Q: A methionine lies among the largely acidic strands of this site, on a GK1464-like domain-containing protein from Bacillaceae. The target sequence is: MENVSIDQIMNDLQESFRPLMDKYDIDDIGTFEEEGQDQHYYVGYTVRKDGRVYMVHMPFTKNADGQLSLARQEWTVETDDPTDEDLGGFPTIDAVFEHLFK

The starting design, a 94-residue minibinder, is: MSKEKREKLEKLEELYELMEKKYLKTGNPKIIGKFKQFATYLTQYKNAEEEKEWRWILDILIFIAKEFVKFMKKEENPDIELINKLEEVLYEIQ

Predicted structure:
């Protein structure tokens, strides 16, 4: 709905690093970006906890000016297990981490 | 750069070259996305000076390459020879 710059989104994600690490005992955290199909752009976090890496992201659309607007209020989780299907349907980042780490 | 970081970089560049071969021929958006993501983190790996920083980025690069291979395997006619080469390098890095 609201268009924002990629830089603003990245800054907002980075401000959440310490609170998320503290709340969920995350060992390492960084940002996630991935260019998708049909002007989709995926943004979120890369995290490591207890020796496992997770990539969690939410979809945006990118307009002609390079600004992003939220495509869906849905977080998706990727793991490094080759047999895993991606997990979706999480309305918030807290829902993701509560599912993964509780 | 330390000897270990340089040795890992050599393997990462082998992965990059193999992934690039697939990237240049594919229209698969999941594979394209993972290749572009790998390239971005590889640049960050090269620039990282602290050991804990480049070790973290190395873990991320390995994750991305494994995802790239996973998406290759899901294609209707996967390039088994290229997949095997990628998996060999991945085994050697770890």
């Amino acid at each position: 709905m609201e268009n924002v710059s990629i830089d603003q989104i990245m800054n907002d994600l980075q401000e959440s690093f310490r609170p998320l690490m503290d709340k969920y005992d995350i060992d390492d955290i960084g940002t996630f970006e991935e260019e998708g199909q049909d002007q989709h752009y995926y943004v979120g976090y890369t995290v490591r906890k207890d020796g496992r890496v997770y990539m969690v992201h939410m979809p945006f659309t990118k307009n002609a000016d390079g600004q992003l607007s939220l495509a869906r209020q849905e977080w998706t989780v990727e793991t490094d297990d080759p047999t895993d299907e991606d997990l979706g349907g999480f309305p918030t980042i807290d829902a993701v981490f509560e599912h993964l780490f509780k | 750069m330390s000897k270990e970081k340089r040795e890992k970089l050599e393997k990462l560049e082998e992965l990059y070259e193999l992934m690039e071969k697939k990237y240049l021929k594919t229209g698969n958006p999941k594979i394209i996305g993972k290749f572009k993501q790998f390239a971005t983190y590889l640049t960050q790996y090269k620039n990282a000076e602290e050991e804990k920083e480049w070790r973290w980025i190395l873990d991320i690069l390995i994750f991305i390459a494994k995802e790239f291979v996973k998406f290759m395997k899901k294609e209707e006619n996967p390039d088994i020879e290229l997949i095997n080469k990628l998996e060999e390098v991945l085994y050697e890095i770890q």

How do the two meet?

A: The binder lays its second and third helices across those strands and a neighbouring loop. All structures and outcomes here are computed predictions, untested by experiment.

Q: Binder Asp59, in helix 3, forms a salt bridge with target Arg48. How does D59Q affect recognition of the target?

A: Predicted recognition suffers, and the starting design remains the incumbent. No reliable pose emerges, but a neutral amide presumably cannot replace the charge pairing.

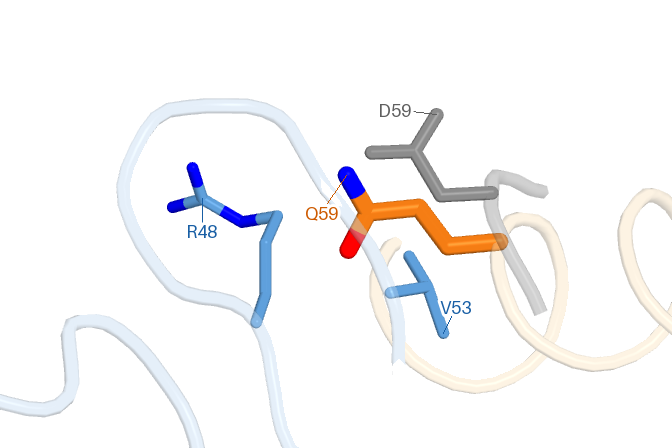
D59Q is shown with the old side chain in gray, the new one in orange, and target Arg48 and Val53 in blue. In every panel, a dashed line is a polar contact in that particular model; the discussion ignores those that don't recur across predictions.

Q: Binder Lys34, in helix 2, rests against target Glu34 and pairs with both it and Glu78. Does the K34S design hold on more tightly?

A: Seemingly not; its modelled grip loosens. Its placement is uncertain, though serine is probably too short, and lacks the charge, to engage both carboxylates.

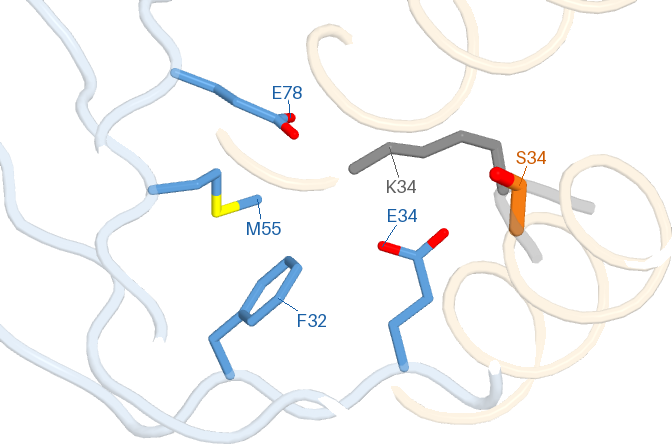
K34S is shown with target Phe32, Glu34, Met55 and Glu78.

Q: Binder Pro29, also in helix 2, touches target Gln37. Is P29A + K34H, which replaces that same lysine too, an upgrade?

A: No, a predicted downgrade, with no dependable pose. Losing the lysine's salt bridges could explain it, but the two edits cannot be separated.

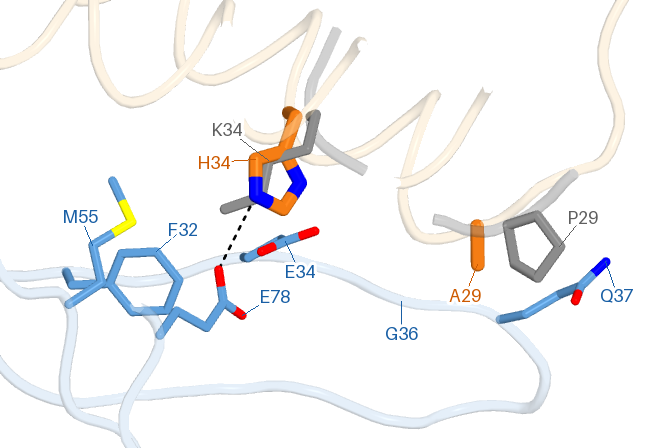
P29A + K34H is shown with target Glu34, Gly36, Gln37 and Glu78.

Q: Returning to the binder aspartate paired with target Arg48, is D59W tolerated without loss of affinity?

A: No, computed affinity drops. The pose is unresolved, but both glutamine and tryptophan remove the negative charge, suggesting that it matters here.

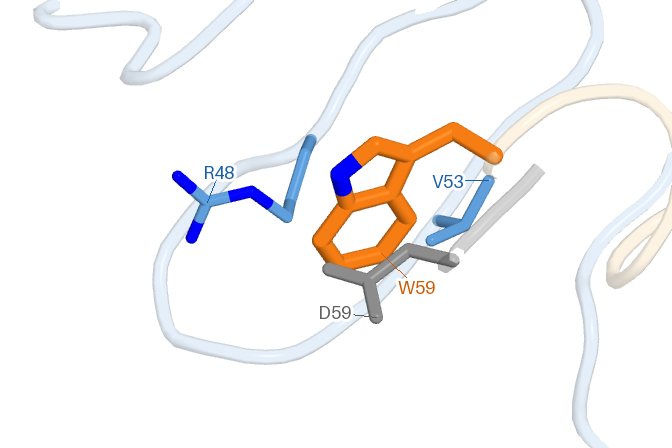
D59W is shown with target Arg48 and Val53.

Q: What does P29W, replacing the proline against target Gln37, do to affinity?

A: It raises predicted affinity greatly, and this design becomes the incumbent. Binder Trp29 spreads over target Glu35, Gly36 and Gln37, while the binder's own Gln37 gains contact with target Glu34. Glycine leaves the backbone exposed, which probably suits a broad, flat indole.

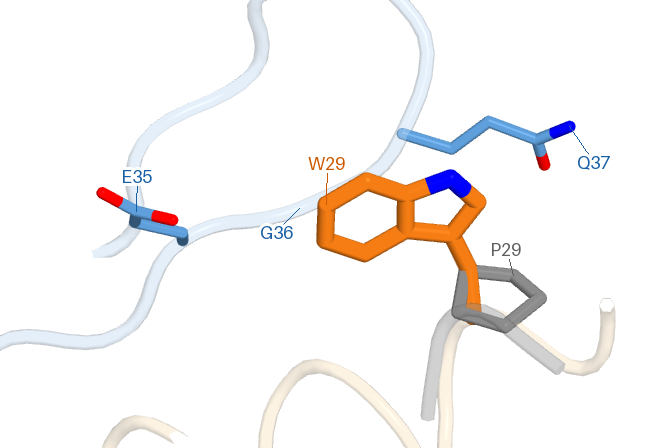
P29W is shown with target Glu35, Gly36 and Gln37.

Q: In helix 3, binder Ile64 touches target Met55, and binder Glu67 sits near the like-charged target Glu78 and Asp86. Does I64Y + E67R enhance binding?

A: Yes, modelled binding improves, and both edits carry forward. Binder Tyr64 still touches the methionine, while Arg67 pairs with both acids and hydrogen-bonds to the backbone of target Thr79. Binder Ile60 and Lys66 pick up target Thr46 and Asp80 respectively, although helix 2 loses some contacts. Turning repulsion into attraction is a plausible reason, but neither edit is isolated.

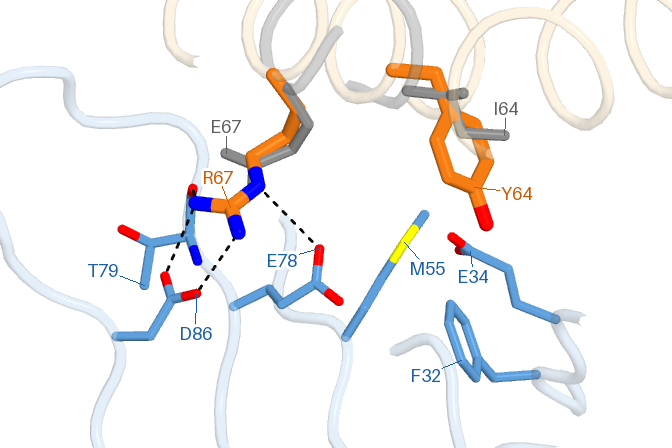
I64Y + E67R is shown with target Met55, Glu78, Thr79 and Asp86.

Q: Given those salt bridges and that backbone bond from binder Arg67, how does R67K affect recognition?

A: Predicted recognition looks essentially the same, so the incumbent keeps arginine. Lysine retains both bridges but loses the backbone bond, while binder Lys70 gains contacts with target Asp81 and Pro82. Positive charge seems to be the main requirement.

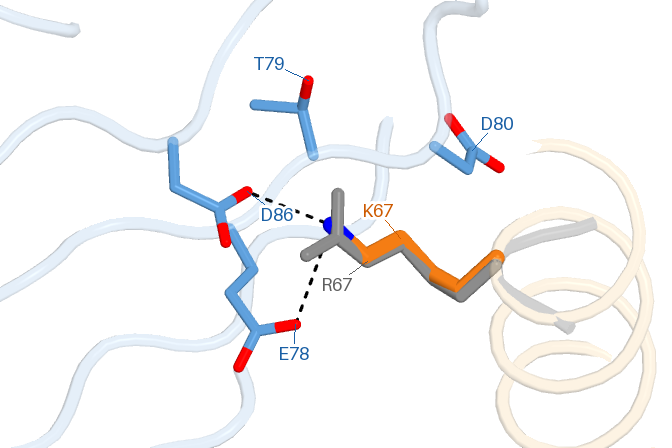
R67K is shown with target Glu78, Thr79, Asp80 and Asp86.

Q: Binder Gln37 touches target Glu34 and bonds to the Glu33 backbone. Binder Phe63 nestles among target Val53, Met55, Glu78, Thr79 and Asp80. Does Q37N + F63R hold on more tightly?

A: Seemingly not; its predicted grip loosens sharply. Binder Asn37 keeps only the backbone bond. Binder Arg63 pairs with target Asp80 but leaves Met55, Glu78 and Thr79, and binder Lys34 loses its bridge to target Glu78. Lost packing may outweigh the new charge pair, though either edit could be responsible.

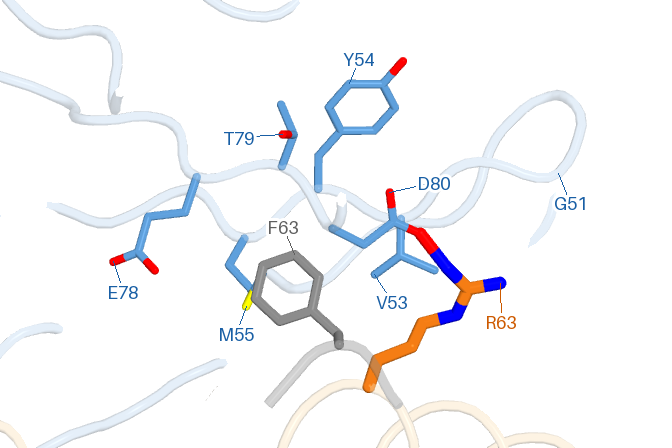
F63R is shown with target Val53, Met55, Glu78 and Asp80.

Q: Is F63Y alone, in that patch around target Val53 and Met55, an upgrade?

A: No, a large predicted downgrade. Tyrosine keeps the same neighbours and adds a hydrogen bond to target Glu78, while binder Lys66 loses its bridge to target Asp80. These contacts hardly explain so large a drop; perhaps the hydroxyl is crowded or costly to bury.

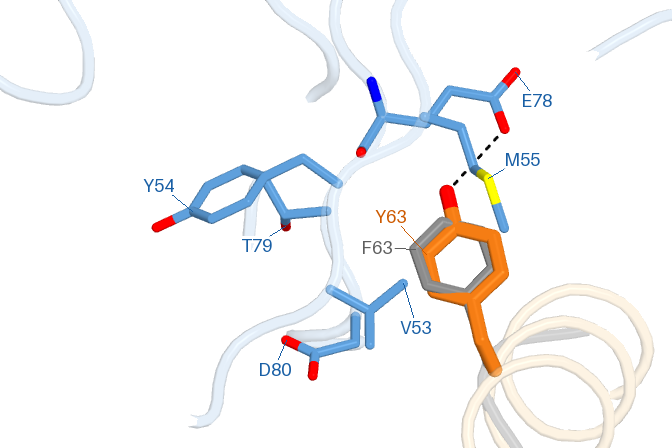
F63Y is shown with target Val53, Met55, Glu78 and Asp80.

Q: In helix 3, binder Trp56 covers target Asp28, Thr46, Val47 and Arg48, whereas binder Lys74 has no lasting contact. Is W56Q + K74R tolerated without loss of affinity?

A: No, much of the computed affinity is lost. Binder Gln56 only grazes target Asp28 and Arg48, and binder Arg74 pairs with target Glu85. That peripheral bridge probably cannot repay the missing ring, although the effects are entangled.

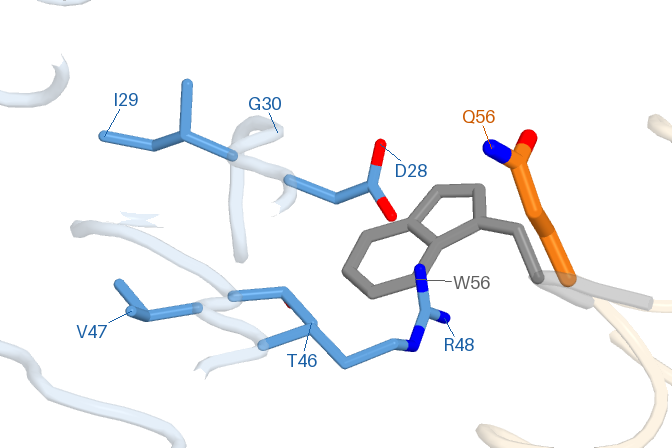
W56Q is shown with target Asp28, Thr46, Val47 and Arg48.

Q: What does W56F, on that same stretch of strands, do to affinity?

A: It raises predicted affinity, giving a new incumbent. Binder Phe56 lies against target Asp28, Ile29, Thr46 and Arg48, and binder Asp59 now presses against its partner arginine. The smaller ring may settle more comfortably while preserving a nonpolar face.

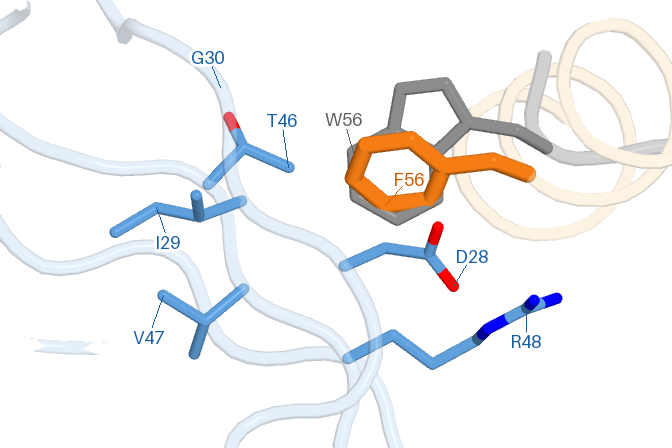
W56F is shown with target Asp28, Ile29, Thr46 and Arg48.

Q: Binder Arg67 still bridges target Glu78 and Asp86 and bonds to Thr79. Does R67N enhance binding?

A: No, it reduces modelled binding. Asparagine merely brushes target Thr79, and both bridges disappear. Together with the lysine result, this argues for a long, positive side chain.

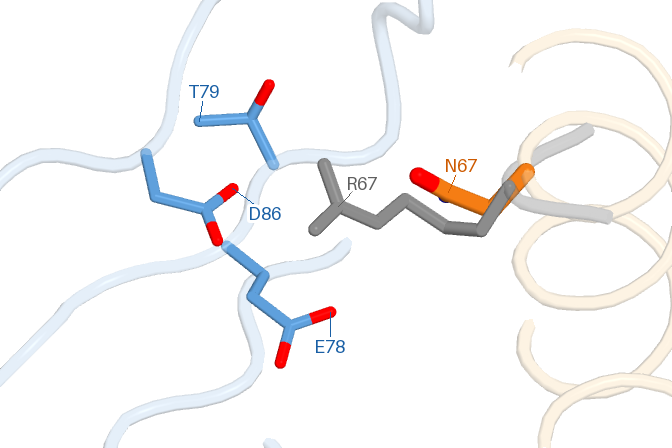
R67N is shown with target Glu78, Thr79 and Asp86.

Q: Binder Phe56 covers the patch around target Thr46, and binder Lys66 leans on and pairs with target Asp80. How does F56L + K66I affect recognition?

A: Predicted recognition suffers badly, and there is no trustworthy pose to inspect. Losing the flat ring, the salt bridge or both could be the cause.

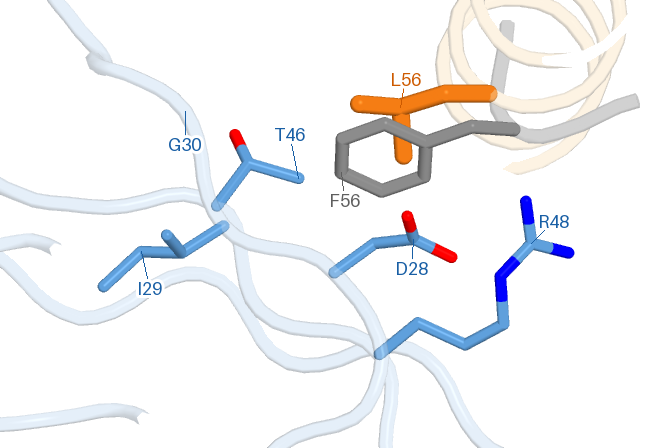
F56L is shown with target Asp28, Ile29, Thr46 and Arg48.

Q: F56H + R67Y replaces that same ring and the arginine bridging target Glu78 and Asp86. Does this design hold on more tightly?

A: Seemingly not; its computed grip is far looser. Binder His56 shifts to target Gly30 and Thr46 and bonds to the Thr31 backbone. Binder Tyr67 touches both acids and hydrogen-bonds to target Asp86, while binder Asp59 ends up near the like-charged target Asp28. Hydrogen bonds seem a poor trade for the lost charge pairs and packing, though the blame cannot be divided.

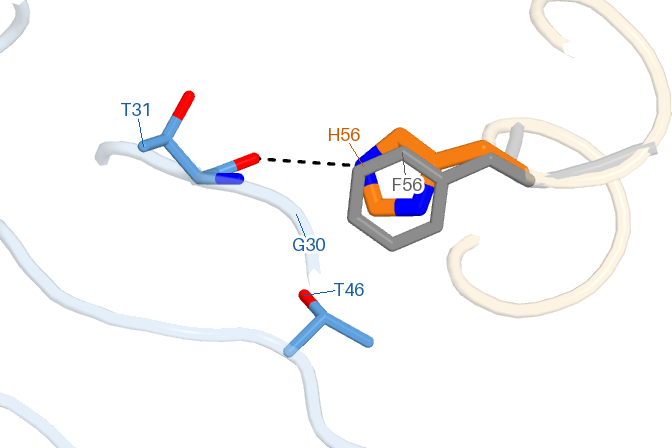
F56H is shown with target Gly30, Thr31 and Thr46, with the old binder laid onto the new pose.

Q: Binder Tyr64 rests on target Met55. Is Y64L an upgrade?

A: Yes, a predicted upgrade, and it joins the incumbent. Leucine keeps the methionine contact. Binder Gln37 regains target Phe32, and binder Tyr41 and Lys70 bond to the backbones of target Thr31 and Asp81 respectively. A smaller hydrophobic side chain may let both helices seat better.

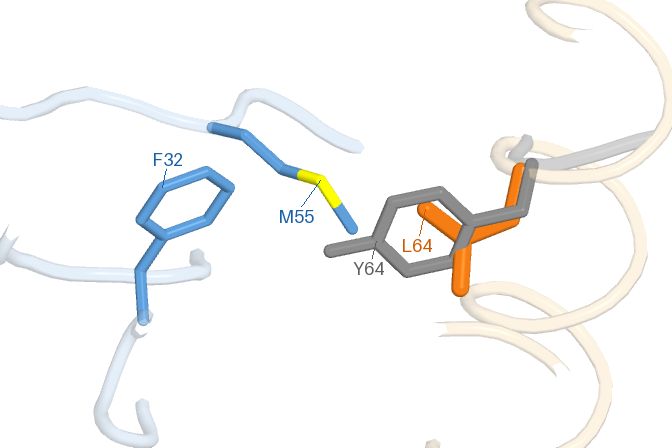
Y64L is shown with target Phe32 and Met55.

Q: Binder Trp29 spans target Glu35 to Gln37, while binder Gln37 touches target Phe32 and Glu34 and bonds to the Glu33 backbone. Is W29H + Q37Y tolerated without loss of affinity?

A: No, expected affinity falls steeply. Binder His29 reaches only target Gln37, whereas binder Tyr37 preserves the glutamine's contacts. Reduced coverage by the histidine is a likely cause, but tyrosine's bulk may also contribute.

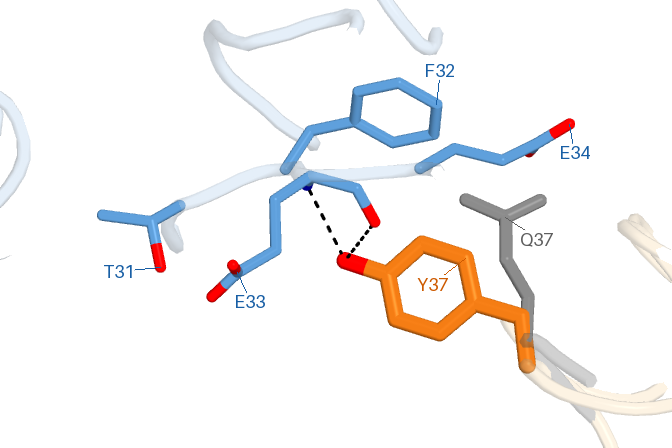
Q37Y is shown with target Thr31, Phe32, Glu33 and Glu34.

Q: Binder Phe63 still contacts target Val53, Met55 and Glu78 through Asp80. What does F63Q do to affinity?

A: Nothing meaningful; predicted affinity holds steady, and the incumbent stays. Glutamine touches target Val53, Met55 and Asp80 and bonds to the Asp80 backbone, while binder Lys66 trades that aspartate for target Pro82. The new bond may offset the lost contacts, so fit seems to matter more here than aromaticity.

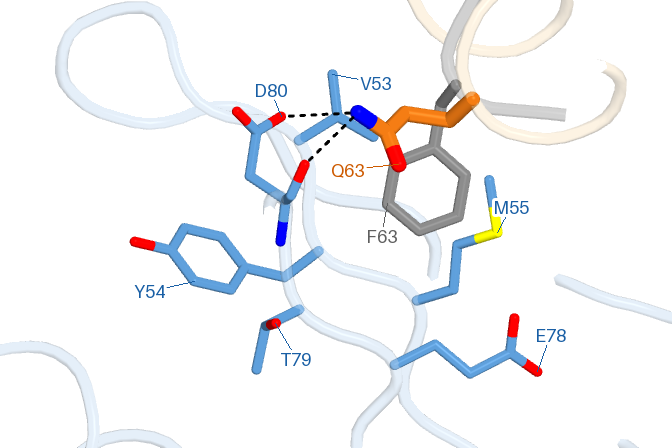
F63Q is shown with target Val53, Met55, Glu78 and Asp80.

Q: Which design is best overall?

A: The one carrying P29W + W56F + I64L + E67R relative to the start. It is predicted to bind far better, with a confidently modelled interface. Its sequence is: MSKEKREKLEKLEELYELMEKKYLKTGNWKIIGKFKQFATYLTQYKNAEEEKEWRFILDILIFLAKRFVKFMKKEENPDIELINKLEEVLYEIQ

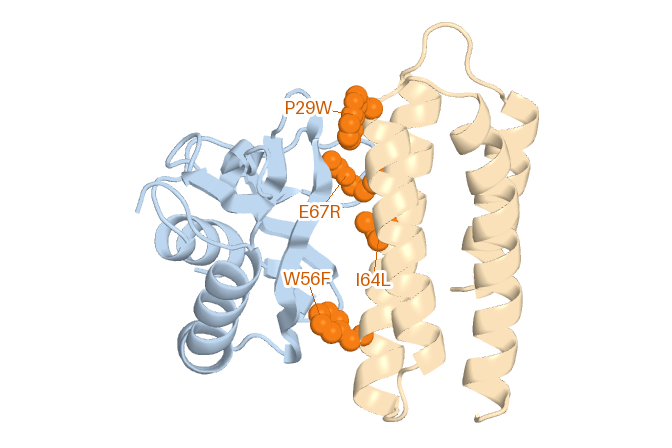
The whole final complex is shown with the target in pale blue, the binder in pale orange, and side chains that differ from the start as orange spheres.

Q: What does this target want from a binder?

A: The predictions favor complementary charges around well-fitted packing. For charge, they favor binder Lys34 facing target Glu34 and Glu78, arginine or lysine at binder position 67 facing target Glu78 and Asp86, and binder Asp59 opposite target Arg48.

For packing, they favor binder Trp29 over target Gly36, binder Phe56 beside target Thr46, and binder Leu64 on target Met55, with phenylalanine or glutamine at binder position 63. Binder Gln37, Tyr41 and Lys70 add hydrogen bonds to the target backbone.

They argue against removing the charges at binder positions 34, 59 and 67, and against tyrosine at 63. Arginine at 63 and glutamine, histidine or leucine at 56 also look unfavorable, though each appears only alongside another edit. On this surface, an added hydrogen bond or salt bridge is no guarantee of better predicted binding if the side chain fits less well.